# Fitting a minibinder to an anti-sigma factor antagonist

A cysteine sits on a helix at the heart of this site on an anti-sigma factor antagonist, with nonpolar side chains beside it and arginines around the rim.

The target sequence: MTPDAHDRAAPRNGDAAAGTGPPPGALPGRAAPSAPPPANRYAYTRRTGPYTVVVVAGEIDVASADLLADHLTAAVGGPGAPDVLVDLREVAFLDCSGLRVLCRAEATARAGGGRLRLVCDQPRMHRLLRAARLLGRFPPLADLPSAPPGAPPRGPSLK

The starting binder, 64 residues long: PSREDMSSEELIALFEALERRIPAPVLKALLRRLSDEEIEEFLWGTAGEEEGIEIYERRLAALA

Co-folded model of the target and the binder:
């Protein structure tokens, strides 16, 4: 009995070609990493080593806070524990609308097991954070943290 | 009154209440022109009440 007489039966049995969708045990619940929102006049987002950095500029008020919030929501959303830096060093002005969106984003990051920190070197921004009683929640960093040791230098520093 | 830090939800509710009660140009002008001490008094004093708004509008006019 020579098995070679097995026909070279076409391997295109319909079952394989009509393969069903993903395996039934692969459930949703984790989104793939998504691209950041498009840059706008007030915010852009980039990844820098382990950090997601949202760079903010201009005046953050009722007219612009939602454009900032789009970037913050994307940065603190997604899988894993987010590690977000919000760079305020080019912000000219920030009011209650800006403070509200920052507080919401920080709370969301913490709820996901991550953190949101501010980078701020302006004395008036520091004083605003103090007046709003936010220094305990947002102890500001004077500069972006360096990349971890051993990481290739990519120029995450914006200086 | 409590000296404890507000929760995130309480802070967000405070800012939302201010945004509802104070016209946006006035709120922006207050935060731009008030001193740091005045901003703290504004946020944590009676600013969420309509009487407080009139007080701060008069302060803003006096600073002009």
């Amino acid at each position: 009995m020579t098995p070679d007489a097995h026909d070279r039966a076409a391997p295109r049995n319909g079952d394989a070609a009509a393969g069903t969708g993903p395996p039934p045990g692969a459930l949703p619940g984790r989104a793939a990493p998504s691209a950041p929102p498009p840059a706008n006049r007030y915010a852009y987002t980039r990844r820098t080593g382990p950090y997601t950095v949202v760079v903010v500029a201009g005046e953050i008020d009722v007219a612009s806070a939602d454009l900032l919030a789009d970037h913050l929501t994307a940065a603190v959303g997604g899988p894993g524990a987010p590690d977000v830096l919000v760079d305020l060093r080019e912000v000219a002005f920030l009011d209650c609308s800006g403070l509200r969106v920052l507080c919401r984003a920080e709370a969301t990051a913490r709820a996901g097991g991550g953190r949101l920190r501010l980078v701020c070197d302006q004395p008036r921004m520091h004083r605003l954070l103090r007046a709003a009683r936010l220094l305990g929640r947002f102890p500001p960093l004077a500069d972006l943290p360096s990349a971890p040791p051993g990481a290739p230098p990519r120029g995450p520093s914006l200086k | 009154p409590s000296r404890e830090d507000m929760s995130s939800e309480e802070l967000i509710a405070l800012f939302e209440a201010l945004e509802r009660r104070i016209p946006a140009p006035v709120l922006k002008a207050l935060l731009r022109r008030l001193s740091d001490e005045e901003i703290e008094e504004f946020l944590w004093g009676t600013a969420g009440e309509e009487e407080g708004i009139e007080i701060y509008e008069r302060r803003l006019a006096a600073l002009a």

All structures and binding effects here are computed, not measured.

At the start, the binder's helix 1 lays Phe15 against the target's Cys96, Leu99 and Arg100. Helix 2 covers target Phe93, and helix 3 meets the target from Arg127 to Arg133. Each variant makes several swaps in the baseline, the best binder so far.

## R3F/L14A/L27F

Binder Leu27, in helix 2, rests on target Cys96, while Arg3 and Leu14 of the binder make no lasting contact. The variant is predicted to bind better than the starting design and becomes the baseline.

Phe27 spans target Phe93, Asp95, Cys96 and Leu128, whereas Phe3 only grazes target Arg133. The ring at 27 plausibly fills space that leucine leaves open, though its contribution is not isolated.

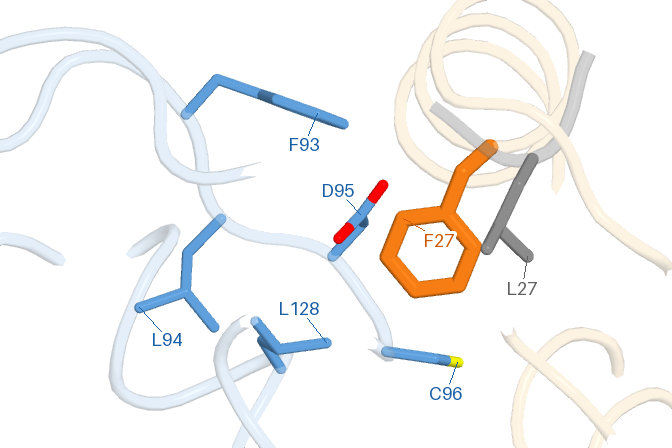
L27F by target Phe93, Cys96 and Leu128, with the old side chain overlaid in gray, the new one orange and target residues blue. Only one of the repeated predictions is pictured each time, with dashes for its possible hydrogen bonds; some don't hold up in repeat predictions, and the text doesn't count them.

## F3V/S8K/L30M/I39M

Binder Ser8 hydrogen-bonds to target Arg110 and Arg137, Ile39 touches target Ala131, Phe3 grazes target Arg133, and Leu30 has no steady partner. The predicted call is sharply reduced binding, so the baseline stays.

No reliable pose emerges. A lysine between arginines suggests charge repulsion.

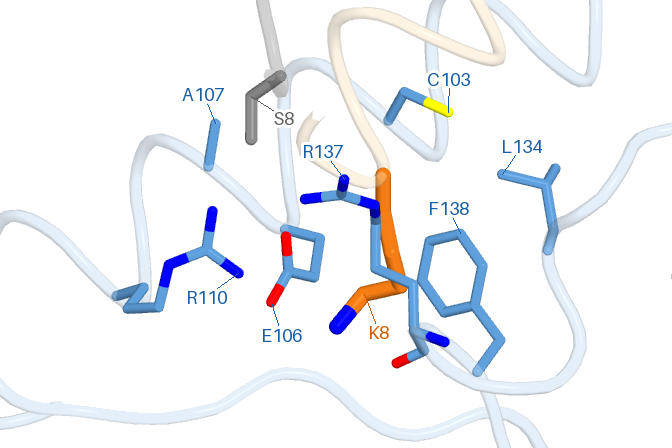
S8K overlaid on the baseline pose, near target Arg110 and Arg137.

## E19V/L34E/D36F/L43N

Binder Glu19 bonds to target Ser97 and Arg100, and Asp36 pairs with target Arg127 and Arg130. Leu34 brushes target Arg127, and Leu43 covers target Ala131 and Ala132. Placed in the baseline, these swaps shift predicted binding very unfavorably and are dropped.

The binder cannot be placed with confidence. Removing two acids that face arginines probably sacrifices their salt bridges.

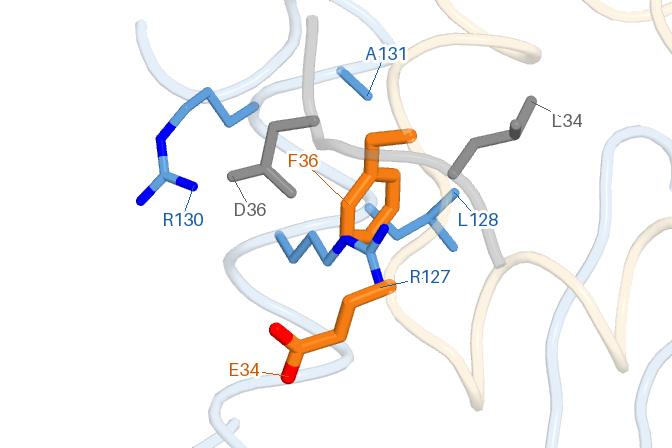
D36F and L34E overlaid on the baseline pose, beside target Arg127 and Arg130.

## M6E/L11E/F27V

The binder's Met6 backbone bonds to target Arg137, Leu11 meets target Leu134 and Arg137, and Phe27 covers the patch around target Cys96. This variant is expected to bind less strongly and is set aside.

The pose shifts, with Glu11 losing contact and Val27 only skimming target Asp95. New links, including a salt bridge from binder Glu9 to target Arg137, apparently fail to repay the lost nonpolar packing.

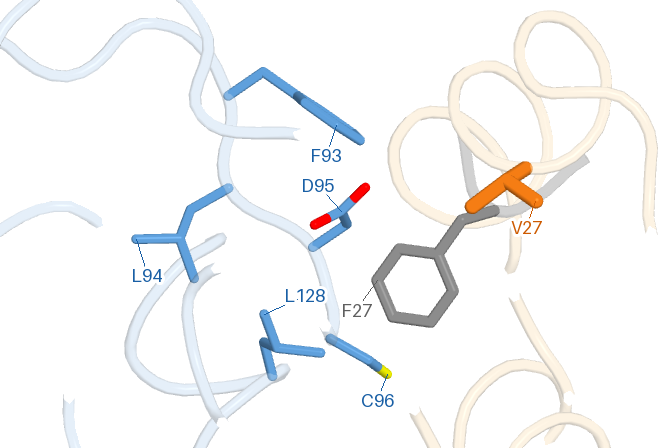
F27V beside target Phe93, Asp95, Cys96 and Leu128.

## L31E/I39F/W44E

Binder Leu31 lies on target Phe93, with a backbone bond to Arg127. In helix 3, Ile39 touches target Ala131, and Trp44 spans target Ala131 to Arg133. Should the binder carry these swaps, its predicted affinity rises, making this the baseline.

Glu31 reaches target Arg124, Phe39 spreads over target Arg127, Leu128 and Ala131, and Glu44 forms a salt bridge with target Arg133. Broader packing and acids suited to the positive rim may both contribute.

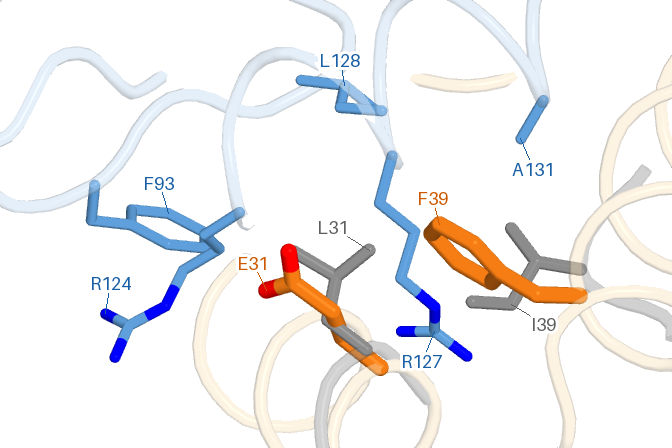
L31E and I39F among target Arg124, Arg127, Leu128 and Ala131.

## S2N/E4S/M6E/F15W

Binder Phe15 nestles among target Cys96, Leu99, Arg100, Cys103, Ala132 and Leu134. In the binder's opening loop, Ser2 and Glu4 brush target Arg133, and Met6 bonds to target Arg137. The variant is modelled as a far worse binder than the baseline, which stands.

Trp15 no longer touches target Cys103 or Leu134, and the three swapped loop residues lose contact. Tryptophan may be the wrong shape for this pocket, although the loop could share the blame.

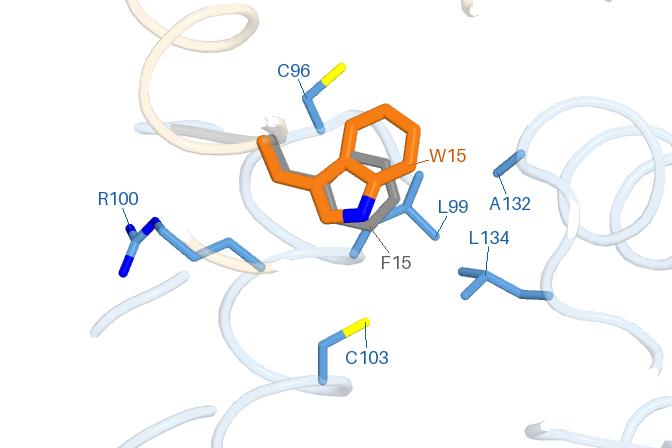
F15W among target Cys96, Leu99, Cys103 and Leu134.

## S7K/F15Q/E31D

Binder Ser7 skims target Arg137, Phe15 fills its pocket, and Glu31 meets target Arg124 and Arg127. The computed call is much worse, and the swaps are discarded.

There is no trustworthy pose to inspect. Polar glutamine is probably a poor substitute for a ring in largely nonpolar surroundings.

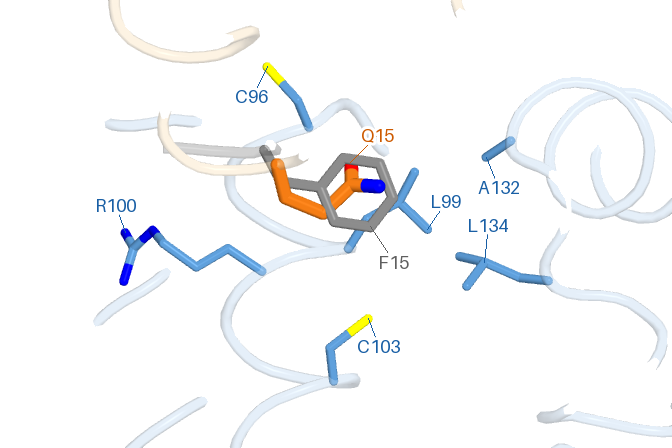
F15Q with target Cys96, Leu99, Cys103 and Ala132.

## S7T/I12W/E19D/E40L

Binder Ser7 lies near target Arg137, Ile12 on target Cys103 and Arg104, and Glu40 on target Ala131. Glu19 bonds to target Ser97 and Arg100. The prediction is greatly reduced binding, leaving the baseline unchanged.

The pose is uncertain. Tryptophan might crowd the target helix, and the shorter aspartate might miss glutamate's partners.

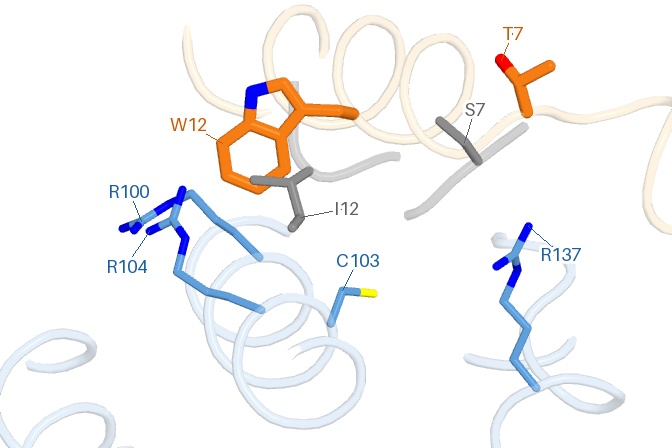
I12W and S7T overlaid on the baseline pose, by target Cys103, Arg104 and Arg137.

## S8Y/F15Q/L43W

Binder Ser8 hydrogen-bonds to target Arg110, Phe15 occupies the pocket by target Leu99, and Leu43 touches target Ala131. Together the swaps move modelled binding steeply downward, so none is kept.

No dependable arrangement appears. Glutamine again removes the ring at 15, and the two bulkier residues may add crowding.

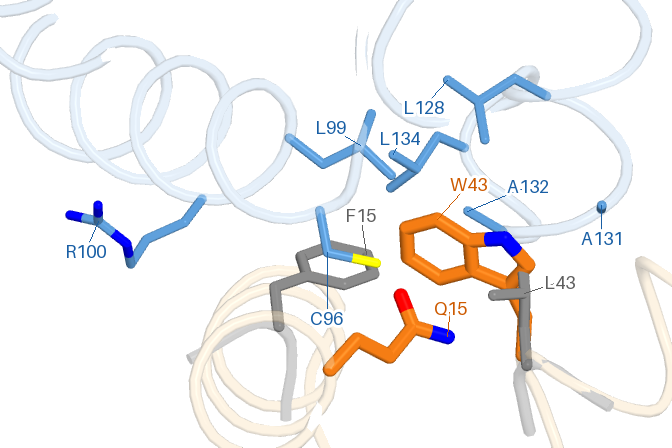
F15Q and L43W overlaid on the baseline pose, near target Leu99, Ala131 and Ala132.

## E16K/E40P/L43E

Binder Glu16 leans on target Arg100, while Glu40 and Leu43 both meet target Ala131. This variant is expected to bind far less strongly and is rejected.

Without a credible pose, only general chemistry offers reasons. Lysine would face an arginine, proline can disrupt helix 3, and glutamate would bring charge onto a nonpolar patch.

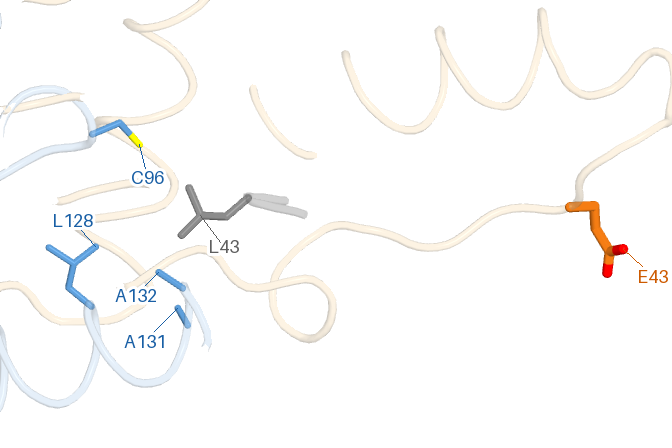
L43E overlaid on the baseline pose, by target Leu128, Ala131 and Ala132.

## S2E/I12W/E31Q

Binder Ser2 grazes target Arg133, Ile12 rests on target Cys103 and Arg104, and Glu31 contacts target Arg124 and Arg127. With these swaps, predicted affinity falls a long way, and the baseline holds.

The binder finds no convincing placement. Trp12 has now appeared in two losses, which hints at a size limit, but neutralizing Glu31 could also matter.

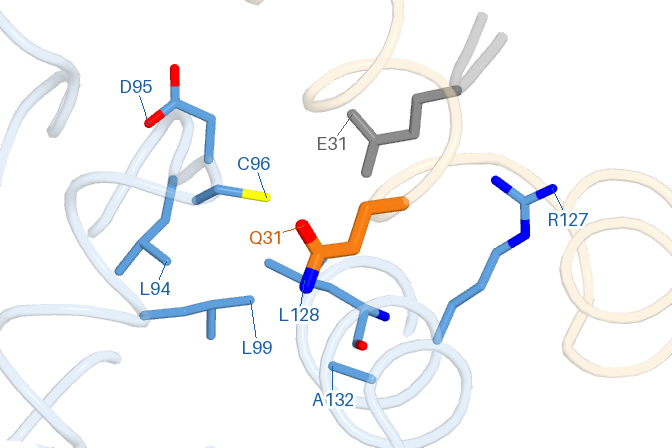
E31Q overlaid on the baseline pose, near target Asp95, Arg127 and Leu128.

## S2T/L34I/L43Y

Binder Ser2 brushes target Arg133, the Leu34 backbone bonds to target Arg127, and Leu43 sits on target Ala131. The variant is computed to be a much poorer binder than the baseline and is dropped.

Ile34 keeps the backbone bond. Tyr43 reaches target Cys96, Leu128, Ala131 and Ala132, while binder Phe15 loses Cys96. The tyrosine may intrude on its neighbor's packing, so touching more of the target need not help.

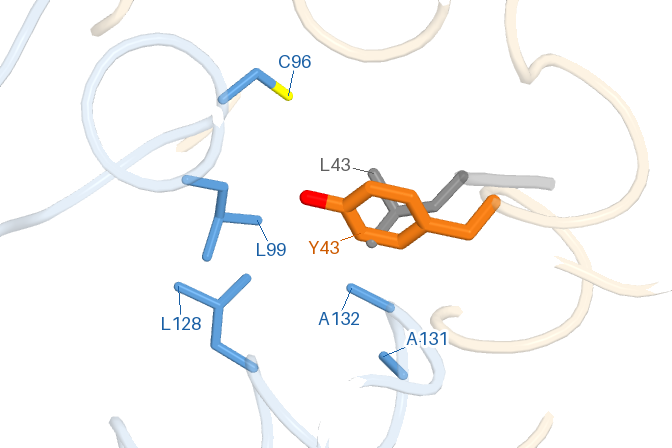
L43Y among target Cys96, Leu128, Ala131 and Ala132.

## I12V/F15Y/L34F/F39I

Binder Ile12 and Phe15 share target Cys103, Leu34 bonds to target Arg127, and Phe39 covers target Arg127, Leu128 and Ala131. The predicted call is far worse, and nothing carries forward.

No pose is secure. Burying a hydroxyl at 15 could be costly, as could shrinking the side chains at 12 and 39.

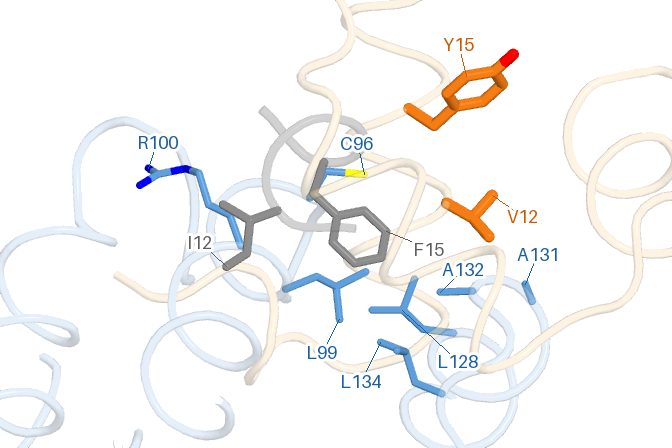
F15Y and I12V overlaid on the baseline pose, with target Cys96, Leu99 and Arg100.

## F3L/F15W/K28L/F39E

Binder Phe3 lies on target Ala132 and Arg133, Phe15 in its pocket, and Phe39 against target Leu128. Lys28 pairs with target Glu59 and touches Phe93. The swaps are predicted to weaken binding severely, so the baseline remains.

The new contacts cannot be read reliably. Replacing three fitted rings and a salt bridge gives several possible causes.

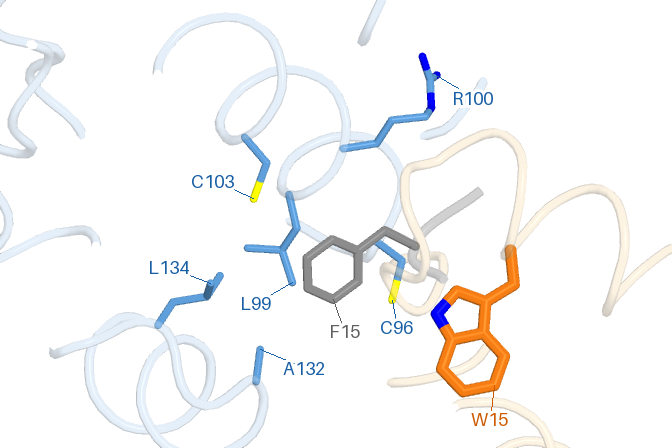
F15W overlaid on the baseline pose, among target Cys96, Cys103 and Leu134.

## E4R/L18I/I22V/E50P

Binder Glu4 skims target Arg133 and Arg137, and Leu18 touches target Cys96. The binder's Ile22 and Glu50 have no steady partners. These swaps shift predicted binding favorably and join the baseline.

Ile18 retains target Cys96, and Arg4 lies against target Arg133 despite their like charges. Binder Glu40 gains a salt bridge to that arginine, and Leu43 gains target Ala132. These indirect changes may help, but the contacts do not single out a responsible swap.

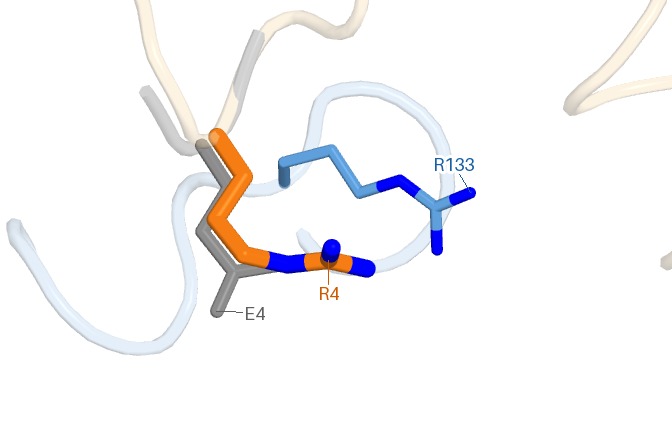
E4R beside target Arg133.

## E31L/F39I/E44Y

Binder Glu31 and Glu44 form salt bridges with target Arg124 and Arg133, respectively, and Phe39 spans target Arg127, Leu128 and Ala131. Should the binder take these swaps, its computed affinity drops steeply, so they are left out.

Both bridges vanish and Ile39 touches only target Ala131, although Tyr44 bonds to the backbone of target Ala132. This near reversal of L31E/I39F/W44E supports the value of the two acids and the ring as a group.

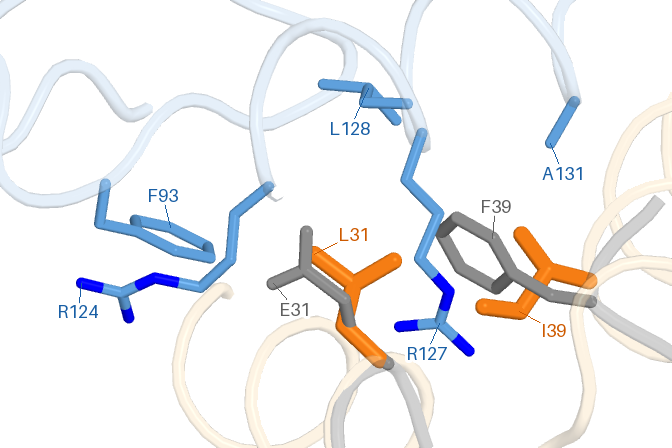
E31L and F39I by target Arg124, Arg127, Leu128 and Ala131.

## K28H/E31K/L34Q

Binder Lys28 pairs with target Glu59, Glu31 pairs with target Arg124, and the Leu34 backbone bonds to target Arg127. The variant is predicted to be a far weaker binder than the baseline, which is retained.

Its placement is unresolved. Histidine is mostly neutral and Lys31 would face an arginine, so both charge pairs are probably lost.

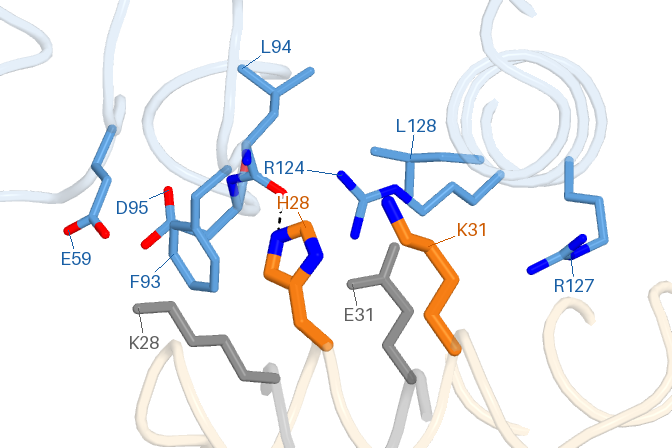
E31K and K28H near target Glu59, Phe93 and Arg124.

## F15M/E19R/E40I

Binder Phe15 fills the pocket by target Leu99, while Glu19 and Glu40 pair with target Arg100 and Arg133, respectively. The modelled call is much worse, and the baseline stays.

No reliable complex results. Arg19 would likely repel target Arg100, isoleucine cannot form a salt bridge, and methionine lacks the ring's flat face.

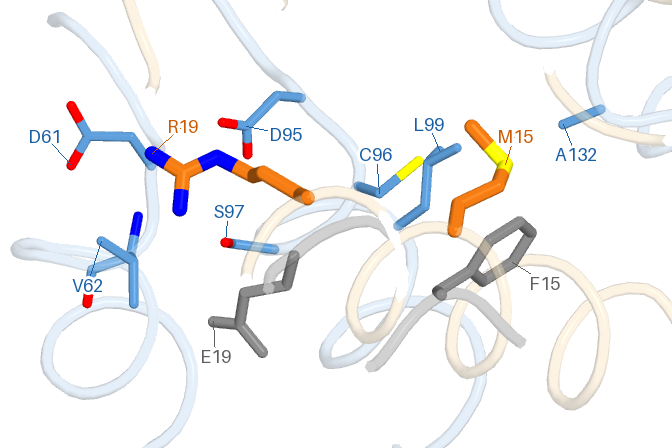
F15M and E19R overlaid on the baseline pose, by target Val62, Cys96, Ser97 and Leu99.

## S7T/K28R/L34F/G52A

Binder Ser7 grazes target Arg137, Lys28 meets target Glu59 and Phe93, and Leu34 bonds to target Arg127. Gly52, in binder helix 4, has no steady contact. The prediction is enhanced binding, and the swaps are kept.

Thr7, Arg28 and Phe34 preserve those contacts, though Arg28 also approaches the like charge of target Arg124. The contacts do not explain the gain; alanine may stabilize helix 4. S7T and L34F both appear in earlier losing variants, which shows why a group's result cannot be assigned to each member.

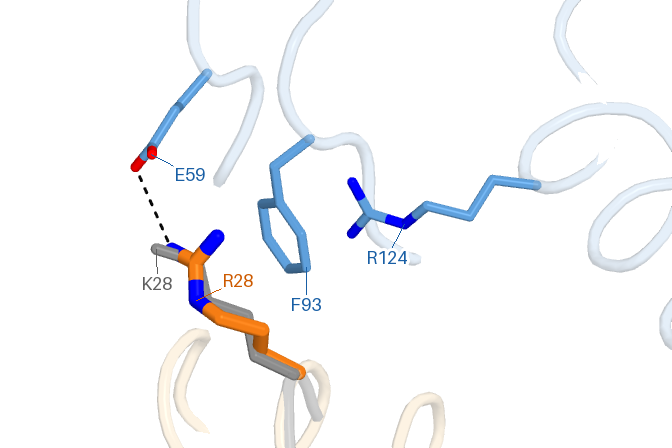
K28R with target Glu59, Phe93 and Arg124.

## What the target wants from a binder

The best design combines R3F/L14A/L27F, L31E/I39F/W44E, E4R/L18I/I22V/E50P and S7T/K28R/L34F/G52A. It is predicted to bind far better than the start, with a confidently modelled interface.

Its sequence: PSFRDMTSEELIAAFEAIERRVPAPVFRALERRFSDEEFEEFLEGTAGEPEAIEIYERRLAALA

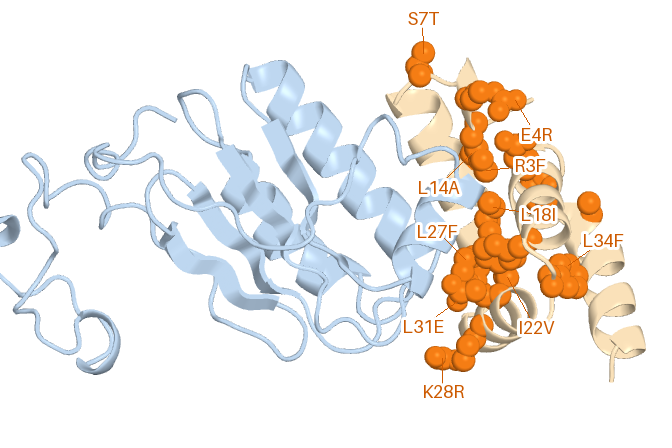
The final complex, with the target pale blue, the binder pale orange and side chains that differ from the start as orange spheres.

The predictions favor a closely fitted nonpolar center. Binder Phe15 occupies the pocket by target Leu99 and Cys103, Phe27 covers target Phe93 and Cys96, and Phe39 lies on target Leu128 and Ala131. Medium-sized aliphatic side chains at binder positions 12, 18 and 43 complete the packing.

Around that center, they favor complementary charge: binder Glu19 for target Arg100, Glu31 for Arg124, Asp36 for Arg127, and Glu40 and Glu44 for Arg133. A basic residue at binder position 28 suits target Glu59.

They disfavor variants that replace the binder's Phe15, shrink its rings at 27 or 39, put large aromatics at 12 or 43, or remove the paired acids. Because every swap is tested alongside others, these preferences remain inferences, firmest where several variants agree.